# Reading an interface one mutation at a time: a nanobody on a DUF427 domain protein

The target is a DUF427 domain-containing protein, and the binder is a nanobody, a single antibody domain that reaches its partner with three loops, CDR1, CDR2 and CDR3. Numbering runs sequentially along each chain.

Target sequence: MGVIIREKNSGTPLAEAVAGRGLLTYEGNLYYDSRLVNHQVLRMSDRTYTCPFKGTCRWVDFVDPQGQLVQDVAWVYADPKTGHEAIKDRFGFYAGSRGATRQDDPR

Starting binder sequence: QVQLVESGGGLVQSGDSLRLSCTASGRISSNYIMGWYRQAPGKRRELVADITSFGNIEYADSVKGRFTISRDNTKDTVYLQMNSLKPEDTAVYYCNAIDIESGEEYWGKGTQVTVSS

Folding the sequences together gives this model.
């Protein structure tokens, strides 16, 4: 069963995985192995968010080939706090249709 | 149903090059992972290289710098260029594809690569 994250307006795939192969569901959100994301349309930003439990993540933006920008489509914890190592360097996305992305579960 | 058709294996000398190709026949989605595994006698099958539909690549450490995987986006075809071959590379090489949208995994029948010293 595949799980695909798309940018909501364009439908552009941002991440793709078969369940149990590079995709982790963690605290209600989806975390993809870095090799499974569409780096050509994703740009790491300097904006951060600090979770008191997981640590500090950096937000990731979507940039289409025409240069259109959609902010905060994903996030990355490069140095998560102790106990949260499973999400280190993975690209986190909201589950479902939330914010700037939507989750496709095609079967 | 998808069939994977491999070509390019053979018998070569140490230091030679070979190029493997694998084409998915049938309908595979635009979201997939394709690549190569190999199995030597008495050993388990191991990843050699794969490439995602986004173009992201992984190599086994033992082949980095010598092997190059590439993809023809228009043909559902993946290539493995194998340079500086060593006897340790002797194995049956299997094409693999994972269709993310269907969740189906496909394997080729394998092609023998034999590297003599």
């Amino acid at each position: 069963m595949g799980v695909i994250i798309r940018e909501k307006n364009s439908g552009t795939p941002l991440a793709e995985a078969v369940a149990g192969r590079g995709l982790l569901t963690y605290e209600g959100n989806l975390y993809y192995d870095s090799r499974l994301v569409n780096h050509q349309v994703l740009r790491m930003s300097d904006r951060t968010y600090t979770c008191p439990f997981k640590g500090t993540c950096r937000w990731v933006d979507f940039v289409d080939p025409q240069g259109q920008l959609v902010q905060d489509v994903a996030w990355v914890y490069a140095d998560p706090k102790t106990g949260h190592e499973a999400i280190k360097d993975r690209f986190g996305f909201y589950a479902g249709s939330r914010g700037a992305t939507r989750q496709d579960d095609p079967r | 149903q998808v069939q994977l058709v491999e070509s390019g294996g053979g018998l070569v000398q140490s230091g030679d090059s070979l190029r493997l190709s694998c084409t998915a026949s049938g309908r595979i989605s635009s979201n997939y992972i394709m690549g190569w595994y190999r199995q030597a006698p008495g050993k388990r099958r191991e990843l050699v290289a794969d490439i995602t539909s986004f173009g992201n690549i992984e190599y086994a450490d033992s082949v980095k710098g010598r092997f190059t995987i590439s993809r023809d986006n228009t043909k559902d075809t993946v290539y493995l260029q194998m340079n500086s071959l060593k006897p340790e590379d002797t194995a049956v090489y299997y094409c693999n594809a994972i269709d993310i949208e269907s969740g189906e995994e496909y394997w080729g029948k394998g092609t023998q690569v034999t590297v003599s010293s």

Every structure and every binding effect described here is computed; nothing has been measured.

In the starting model, CDR2 does much of the work. Binder Phe54 lies against target Pro13, Leu14, Ala15, Glu16, Leu36, Val37 and Asn38, a mostly apolar patch. Around it, binder Asp50 and Glu58 form salt bridges with target Arg35, and binder Ser53 hydrogen-bonds to target Glu16. From CDR1, binder Asn31 also hydrogen-bonds to Glu16 and packs against target Ile4. In CDR3, binder Ile100 pairs backbone to backbone with target Gly2 and packs on Ile4, Glu16 and Ala17, while binder Glu105 forms a salt bridge with target Arg21.

Each step mutates the current lead, the best design so far. A variant replaces it only if it is predicted to bind better.

## Step 1: Tyr32 to Phe, Phe54 to Tyr, Ile100 to Gln

Tyr32 only grazes target Glu16. Phe54 fills the apolar patch, and Ile100 packs on Ile4, Glu16 and Ala17 beside its backbone pairing with Gly2. Once all three mutations are in the sequence, predicted affinity is far lower, so the starting design remains the current lead. The model finds no reliable placement for the variant, so its new contacts can't be read. Polar groups arriving at 54 and 100, both in largely apolar surroundings, may be part of the reason, but the three effects can't be separated.

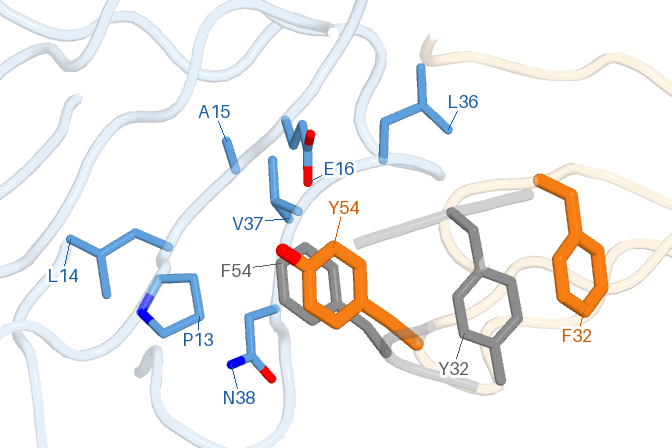
Phe54 to Tyr and Tyr32 to Phe, with the old side chains in gray, the new ones in orange and target residues including Leu14, Leu36 and Val37 in blue. Throughout, dashed lines are the polar contacts of just the one model drawn; only those that persist from model to model count as bonds in the text.

## Step 2: Glu105 to Gly

Glu105 holds target Arg21 through a salt bridge. With glycine here, the binder is predicted to grip the target more loosely than the current lead does, and the lead stays. Gly105 makes no lasting contact with the target. The likely reason is simple: glycine has no side chain with which to answer Arg21's positive charge.

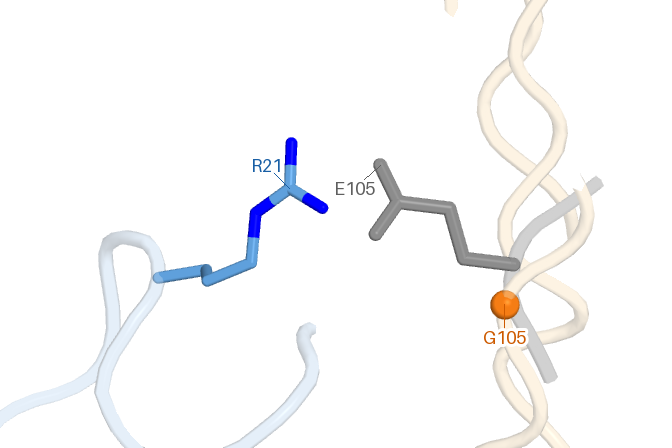
Glu105 to Gly, beside target Arg21.

## Step 3: Ile57 to Pro

Ile57 sits in CDR2 without a settled contact on the target. Judged against the current lead, the Pro57 variant's predicted hold on the target is firmer, and it becomes the new lead. Pro57 brushes target Arg35, and the backbone of neighboring Asn56 gains a hydrogen bond to Arg35. The Glu105 salt bridge with Arg21 disappears from this model, so the gain comes despite a loss. Proline's rigidity may help hold the loop in a useful shape.

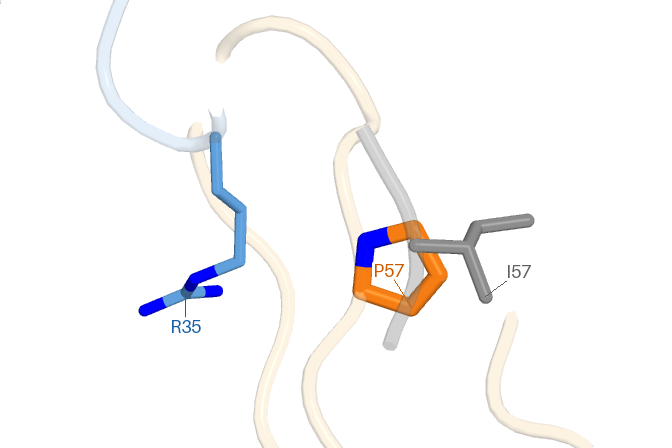
Ile57 to Pro, near target Arg35.

## Step 4: Ser30 to Arg, Ile100 to Leu

Ser30, in CDR1, has no settled target contact. Ile100 packs on Gly2, Ile4 and Glu16. Set against the current lead, the double variant is predicted to be far inferior in binding, and the lead is kept. No trustworthy placement emerges for either new side chain. Leucine is as apolar as isoleucine and much the same size, so the old contacts don't explain so large a drop.

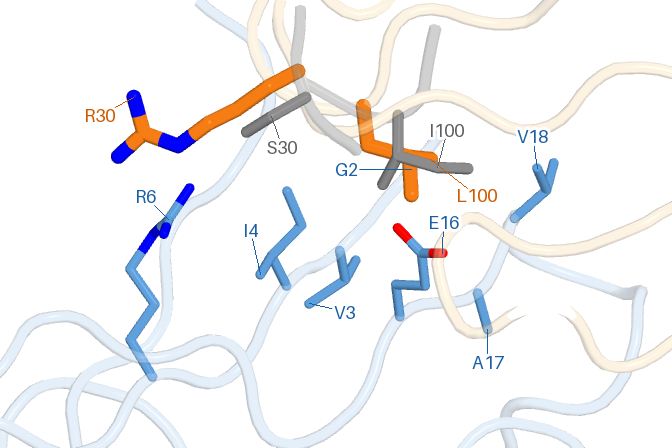
Ile100 to Leu and Ser30 to Arg, with target residues including Gly2, Ile4 and Glu16.

## Step 5: Phe54 to Asn, Pro57 to Ala, Ser102 to Glu

Phe54 covers the apolar patch, Pro57 brushes Arg35, and Ser102 in CDR3 lightly meets target Arg107. With these three mutations, the complex is predicted to be much less stable, and the current lead is unchanged. The variant has no dependable modelled position. Asparagine is smaller and polar, a poor substitute for an aromatic ring on apolar neighbors, though the other two mutations may contribute.

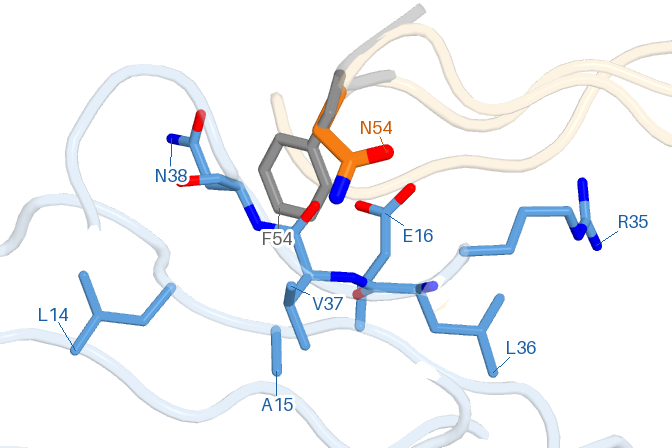
Phe54 to Asn, with the variant laid onto the earlier design's pose near target Leu14, Leu36 and Val37.

## Step 6: Asn31 to Val, Thr52 to Asn, Phe54 to Tyr

Asn31 packs on Ile4 and Pro13 and hydrogen-bonds to Glu16. Thr52 lightly touches Glu16, Arg35 and Leu36, and Phe54 covers its usual patch. If these mutations go ahead, the current lead is predicted to be much the better binder, so it stays. Again the model can't place the variant with any certainty. Tyrosine's added hydroxyl may sit badly among Phe54's apolar neighbors, but its share of the loss is unknown.

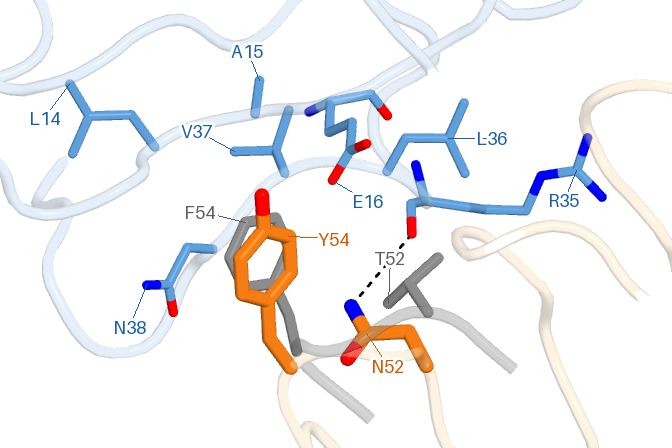
Phe54 to Tyr and Thr52 to Asn, with target residues including Glu16, Arg35 and Leu36.

## Step 7: Ser53 to His

Ser53 hydrogen-bonds to target Glu16 through both its backbone and its side chain. Once histidine takes its place, predicted affinity is far lower, and the current lead holds. The variant's position is too uncertain for its contacts to be described. As this is the only mutation, the loss belongs to position 53; histidine's much larger ring may not fit where serine does.

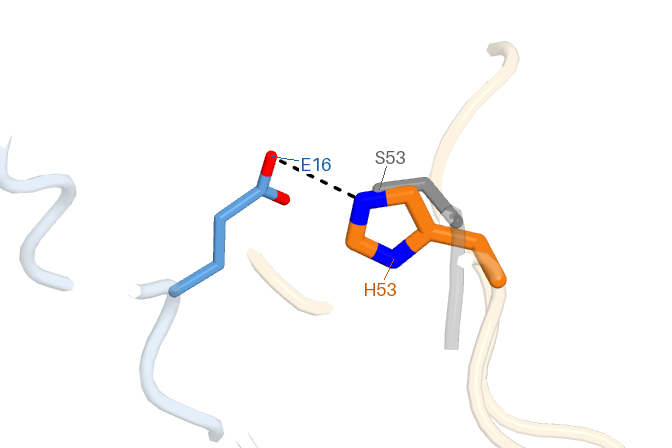
Ser53 to His, beside target Glu16.

## Step 8: Asp50 to Ser, Phe54 to Tyr, Glu58 to Gln

In the current lead, Asp50 forms salt bridges with target Arg21 and Arg35, Glu58 forms another with Arg35, and Phe54 covers the apolar patch. With all three changed, the binder is predicted to grip the target far more loosely than the current lead, which is retained. No new contacts can be assigned. Removing both acidic side chains probably leaves Arg35's charge poorly matched, although the mutation at 54 clouds the picture.

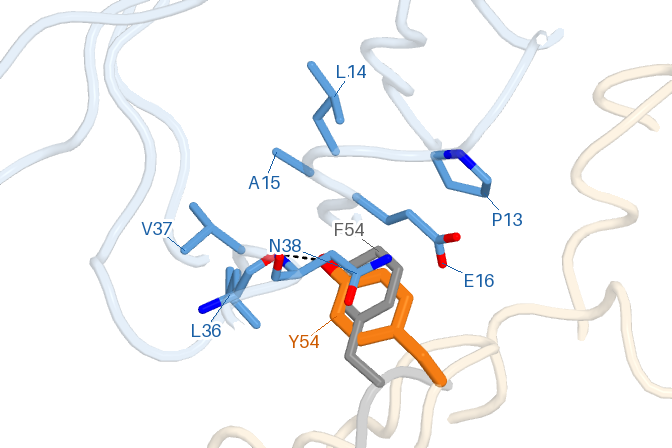
Phe54 to Tyr, with target residues including Pro13, Leu14, Leu36 and Val37.

## Step 9: Ile33 to Asp, Phe54 to Leu, Gly103 to Tyr

Ile33 lightly meets Glu16 and Val18, Gly103 grazes Gly2, and Phe54 lies on its patch. Judged against the current lead, this variant's predicted hold is far weaker, and the lead survives. Its placement can't be trusted. Asp33 would bring negative charge near acidic Glu16 and apolar Val18, a plausible problem, but one that can't be isolated here.

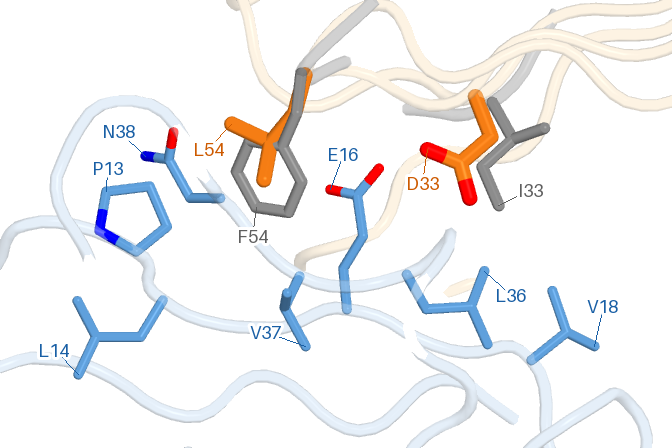
Phe54 to Leu and Ile33 to Asp, with the variant laid onto the earlier design's pose near target Glu16, Val18 and Leu36.

## Step 10: Glu58 to Ala, Glu101 to Ala, Ser102 to Thr

Glu58 packs on Arg35 and pairs with its charge, Glu101 forms a salt bridge with target Arg6, and Ser102 grazes Arg107. Set against the current lead, the triple variant is predicted to be inferior in binding, and the lead stays. Ala58 still packs on Arg35, Ala101 pairs backbone to backbone with Gly2, and Thr102 grazes Met1. Asn31 loses its contacts with Ile4 and Glu16, and Ser53 its backbone hydrogen bond. Less charge pairing with the target's arginines may contribute, but no single mutation can be blamed.

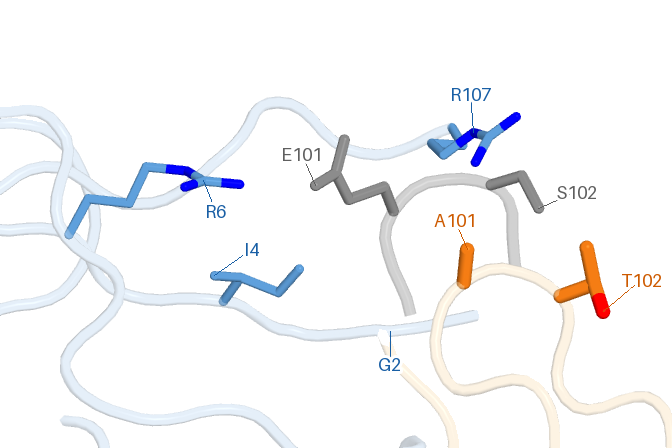
Glu101 to Ala and Ser102 to Thr, near target Gly2, Ile4, Arg6 and Arg107.

## Step 11: Asn31 to Pro, Ser102 to Pro

Asn31 packs on Ile4 and Pro13 and hydrogen-bonds to Glu16; Ser102 grazes Arg107. With both prolines, the complex is predicted to be less stable, and the current lead remains. Pro31 keeps only the packing on Ile4, Pro102 grazes Met1, and Ile100 no longer packs on Glu16. The lost polar contact with Glu16 may matter, but the two mutations are not separated.

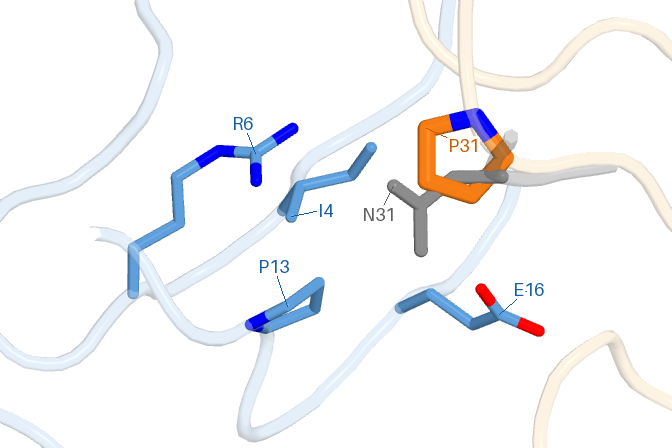
Asn31 to Pro, near target Ile4, Pro13 and Glu16.

## Step 12: Ser30 to Arg

Ser30 makes no settled contact with the target. If arginine replaces it, the current lead is predicted to be the better binder, and it is kept. Arg30 makes no lasting contact either, so the contacts offer no explanation.

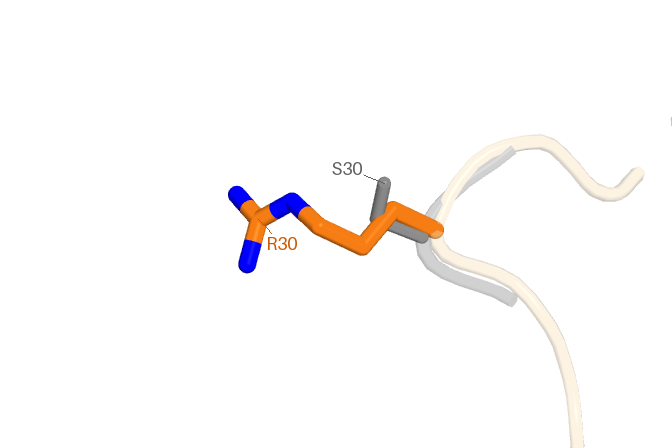
Ser30 to Arg, with no target residue close enough to be drawn.

## Step 13: Ile100 to Leu

Ile100 packs on Gly2, Ile4 and Glu16. Once leucine is in the sequence, predicted affinity is far lower, leaving the current lead in place. Leu100 touches the same three residues, while Asn31 loses its hydrogen bond to Glu16. That one loss seems too little to account for so large a fall.

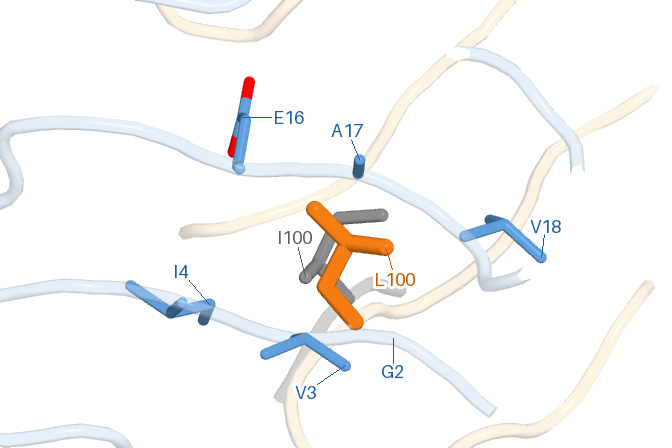
Ile100 to Leu, with target residues including Gly2, Ile4 and Glu16.

## Step 14: Ser30 to Arg, Asn31 to Leu, Ile100 to Leu

Ser30 is free of the target, Asn31 packs on Ile4 and Pro13 and hydrogen-bonds to Glu16, and Ile100 packs on Gly2, Ile4 and Glu16. With this trio, the binder is predicted to grip the target more tightly than the current lead does, and all three mutations carry forward. Neither Arg30 nor Leu31 makes a settled contact. Leu100, however, pairs backbone to backbone with Gly2 and extends its packing to Ala17 and Pro106. Tyr32 now packs on Ala17 and Val18, and its side chain hydrogen-bonds to Arg21's backbone. Ser53's backbone bond to Glu16 and Glu101's salt bridge with Arg6 are lost. The wider apolar contact probably helps, and it appears only with the combination.

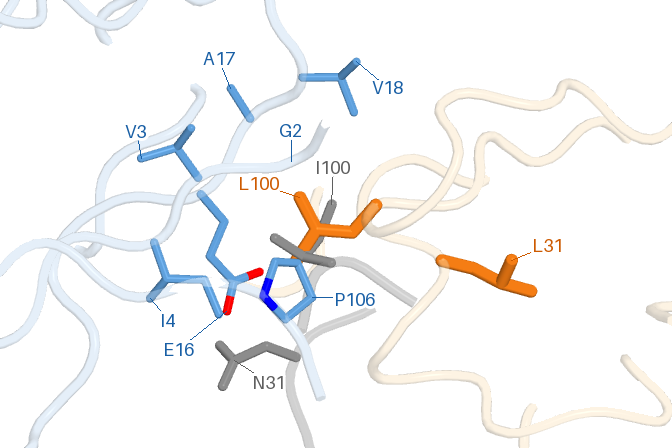
Ile100 to Leu and Asn31 to Leu, with target residues including Ile4, Ala17 and Pro106.

## Step 15: Tyr32 to Leu, Glu58 to Ala

Tyr32 packs on Glu16, Ala17, Val18 and Leu36 and hydrogen-bonds to Arg21's backbone; Glu58 forms a salt bridge with Arg35. Judged against the current lead, the double variant's predicted hold is firmer, and it takes over as lead. Leu32 keeps all of Tyr32's packing but not the hydrogen bond. Ala58 packs on Arg35, which also gains hydrogen bonds from Asp50's backbone and, at its own backbone, from Thr52's side chain. Ile33 stops packing on Leu36. Leucine's apolar side chain plausibly suits Ala17, Val18 and Leu36, though credit is shared with Ala58.

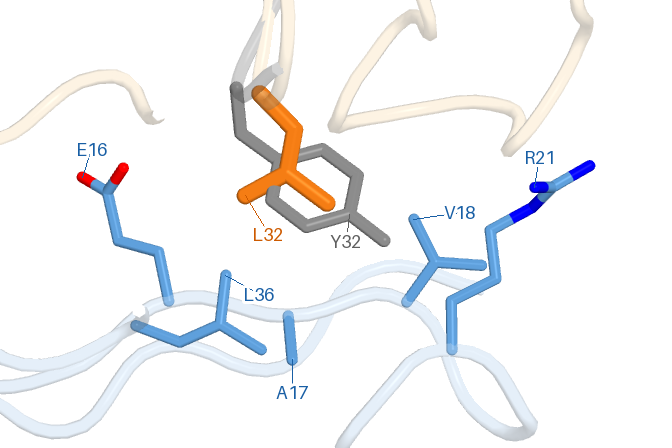
Tyr32 to Leu, near target Glu16, Ala17, Val18, Arg21 and Leu36.

## Step 16: Phe54 to Ser, Asp99 to Tyr

Phe54 still spans the patch from Pro13 to Glu16 and Leu36 to Asn38, while Asp99 grazes Val18. Set against the current lead, this variant is predicted to be far inferior in binding, and the lead stands. Ser54 only grazes Val37, Asn38 and Gln40; Tyr99 touches Val18 as lightly as Asp99 did, and Leu32 no longer packs on Val18. Serine is probably too small and polar to cover the patch.

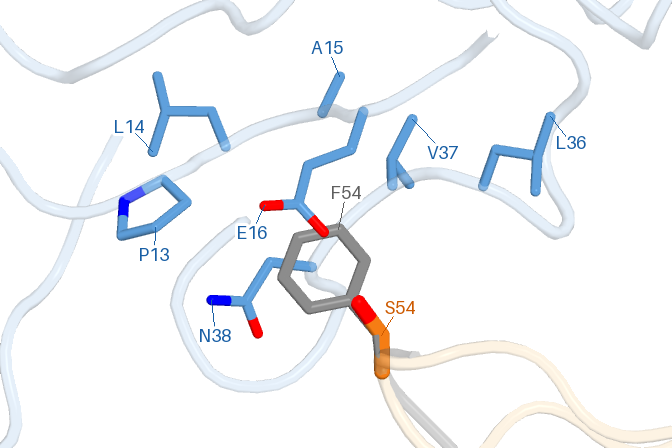
Phe54 to Ser, with target residues including Pro13, Leu14, Leu36 and Val37.

## Step 17: Leu32 to Ile, Phe54 to Ile, Ala58 to Asp

Leu32 packs on Glu16, Ala17, Val18 and Leu36, Phe54 covers its patch, and Ala58 packs on Arg35. With these mutations, the complex is predicted to be much less stable, and the current lead is untouched. The model offers no firm placement. Isoleucine is apolar but lacks phenylalanine's broad ring, which may hurt at 54; the other changes remain entangled with it.

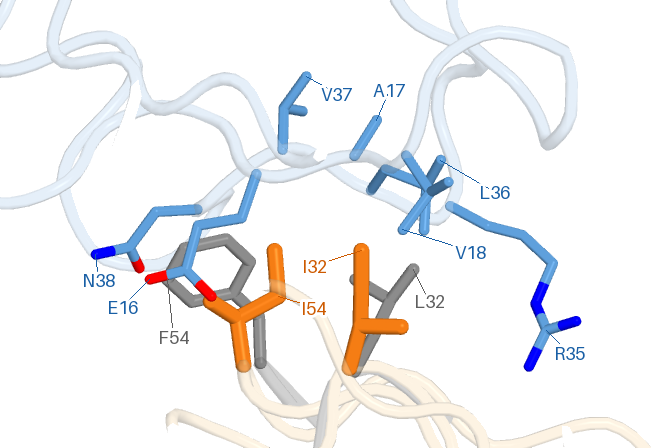
Phe54 to Ile and Leu32 to Ile, with target residues including Ala17, Val18, Leu36 and Val37.

## Step 18: Phe54 to Leu, Ser102 to Asp, Gly103 to Ile

Phe54 covers the full patch, Ser102 grazes Met1, and Gly103 grazes Met1, Val18 and Arg21. If these mutations go ahead, the current lead is predicted to be much the better binder, and it stays. Leu54 loses Leu14 and Leu36, Asp102 has no settled contact, and Ile103 packs on Val18. Leu32 drops Val18 and Leu36, and Thr52 loses its bond to Arg35's backbone. Leucine's smaller side chain probably covers less of the patch, but the CDR3 mutations may also contribute.

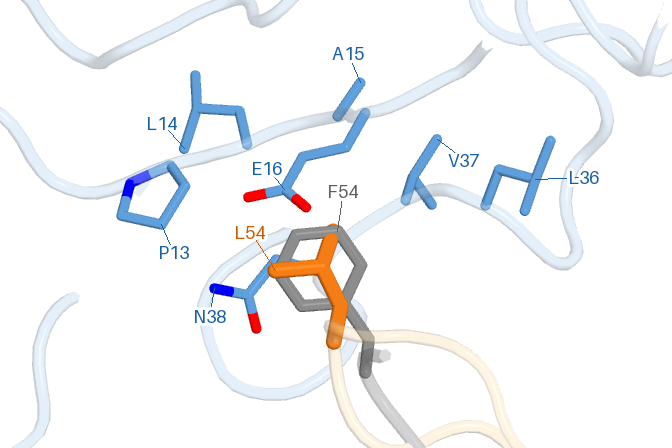
Phe54 to Leu, with target residues including Leu14, Ala15, Leu36 and Val37.

## The final design

The best design is the lead from step 15, predicted to bind far better than the start. It carries Ser30 to Arg, Asn31 to Leu, Tyr32 to Leu, Ile57 to Pro, Glu58 to Ala and Ile100 to Leu.

Final binder sequence: QVQLVESGGGLVQSGDSLRLSCTASGRISRLLIMGWYRQAPGKRRELVADITSFGNPAYADSVKGRFTISRDNTKDTVYLQMNSLKPEDTAVYYCNAIDLESGEEYWGKGTQVTVSS

In its final model, Arg30 forms a salt bridge with target Glu16, and Glu105 forms one with Arg21.

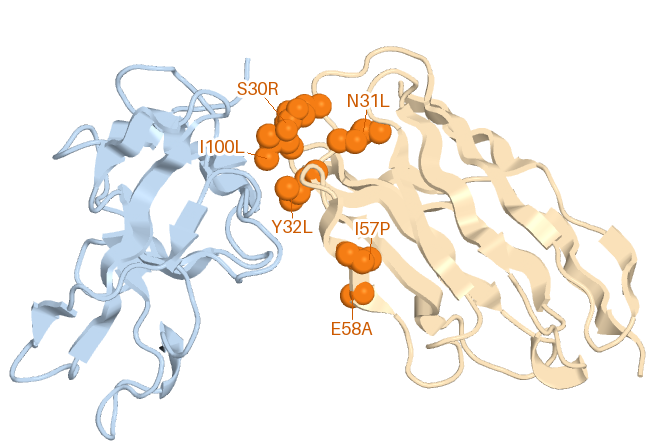
The whole final complex, with the target in pale blue, the binder in pale orange and the side chains that differ from the start as orange spheres.

## What this target wants from a binder

The predictions favor a large aromatic, apolar side chain at binder position 54, over target Pro13 to Glu16 and Leu36 to Asn38. Tyrosine, asparagine, leucine, serine and isoleucine all appear there in much weaker variants, though always alongside other mutations. Nearby, they favor keeping serine at 53, where histidine alone is very costly, and proline over isoleucine at 57.

For the target's arginines, acidic Asp50 is worth keeping near Arg35, although its loss was never tested alone. Glu105 is favored over glycine near Arg21. Position 58 can give up its charge in the right setting: alanine features in one weaker variant and in the best one.

Along Ala17, Val18 and Leu36, leucine at 32 looks well suited. Leucine at 100 is favored only in company: alone or with Arg30 it is predicted to do great harm, yet with Arg30 and Leu31 it belongs to a better binder. The predictions therefore advise against shrinking or adding polarity at 54, enlarging 53, or judging CDR1 and CDR3 mutations in isolation.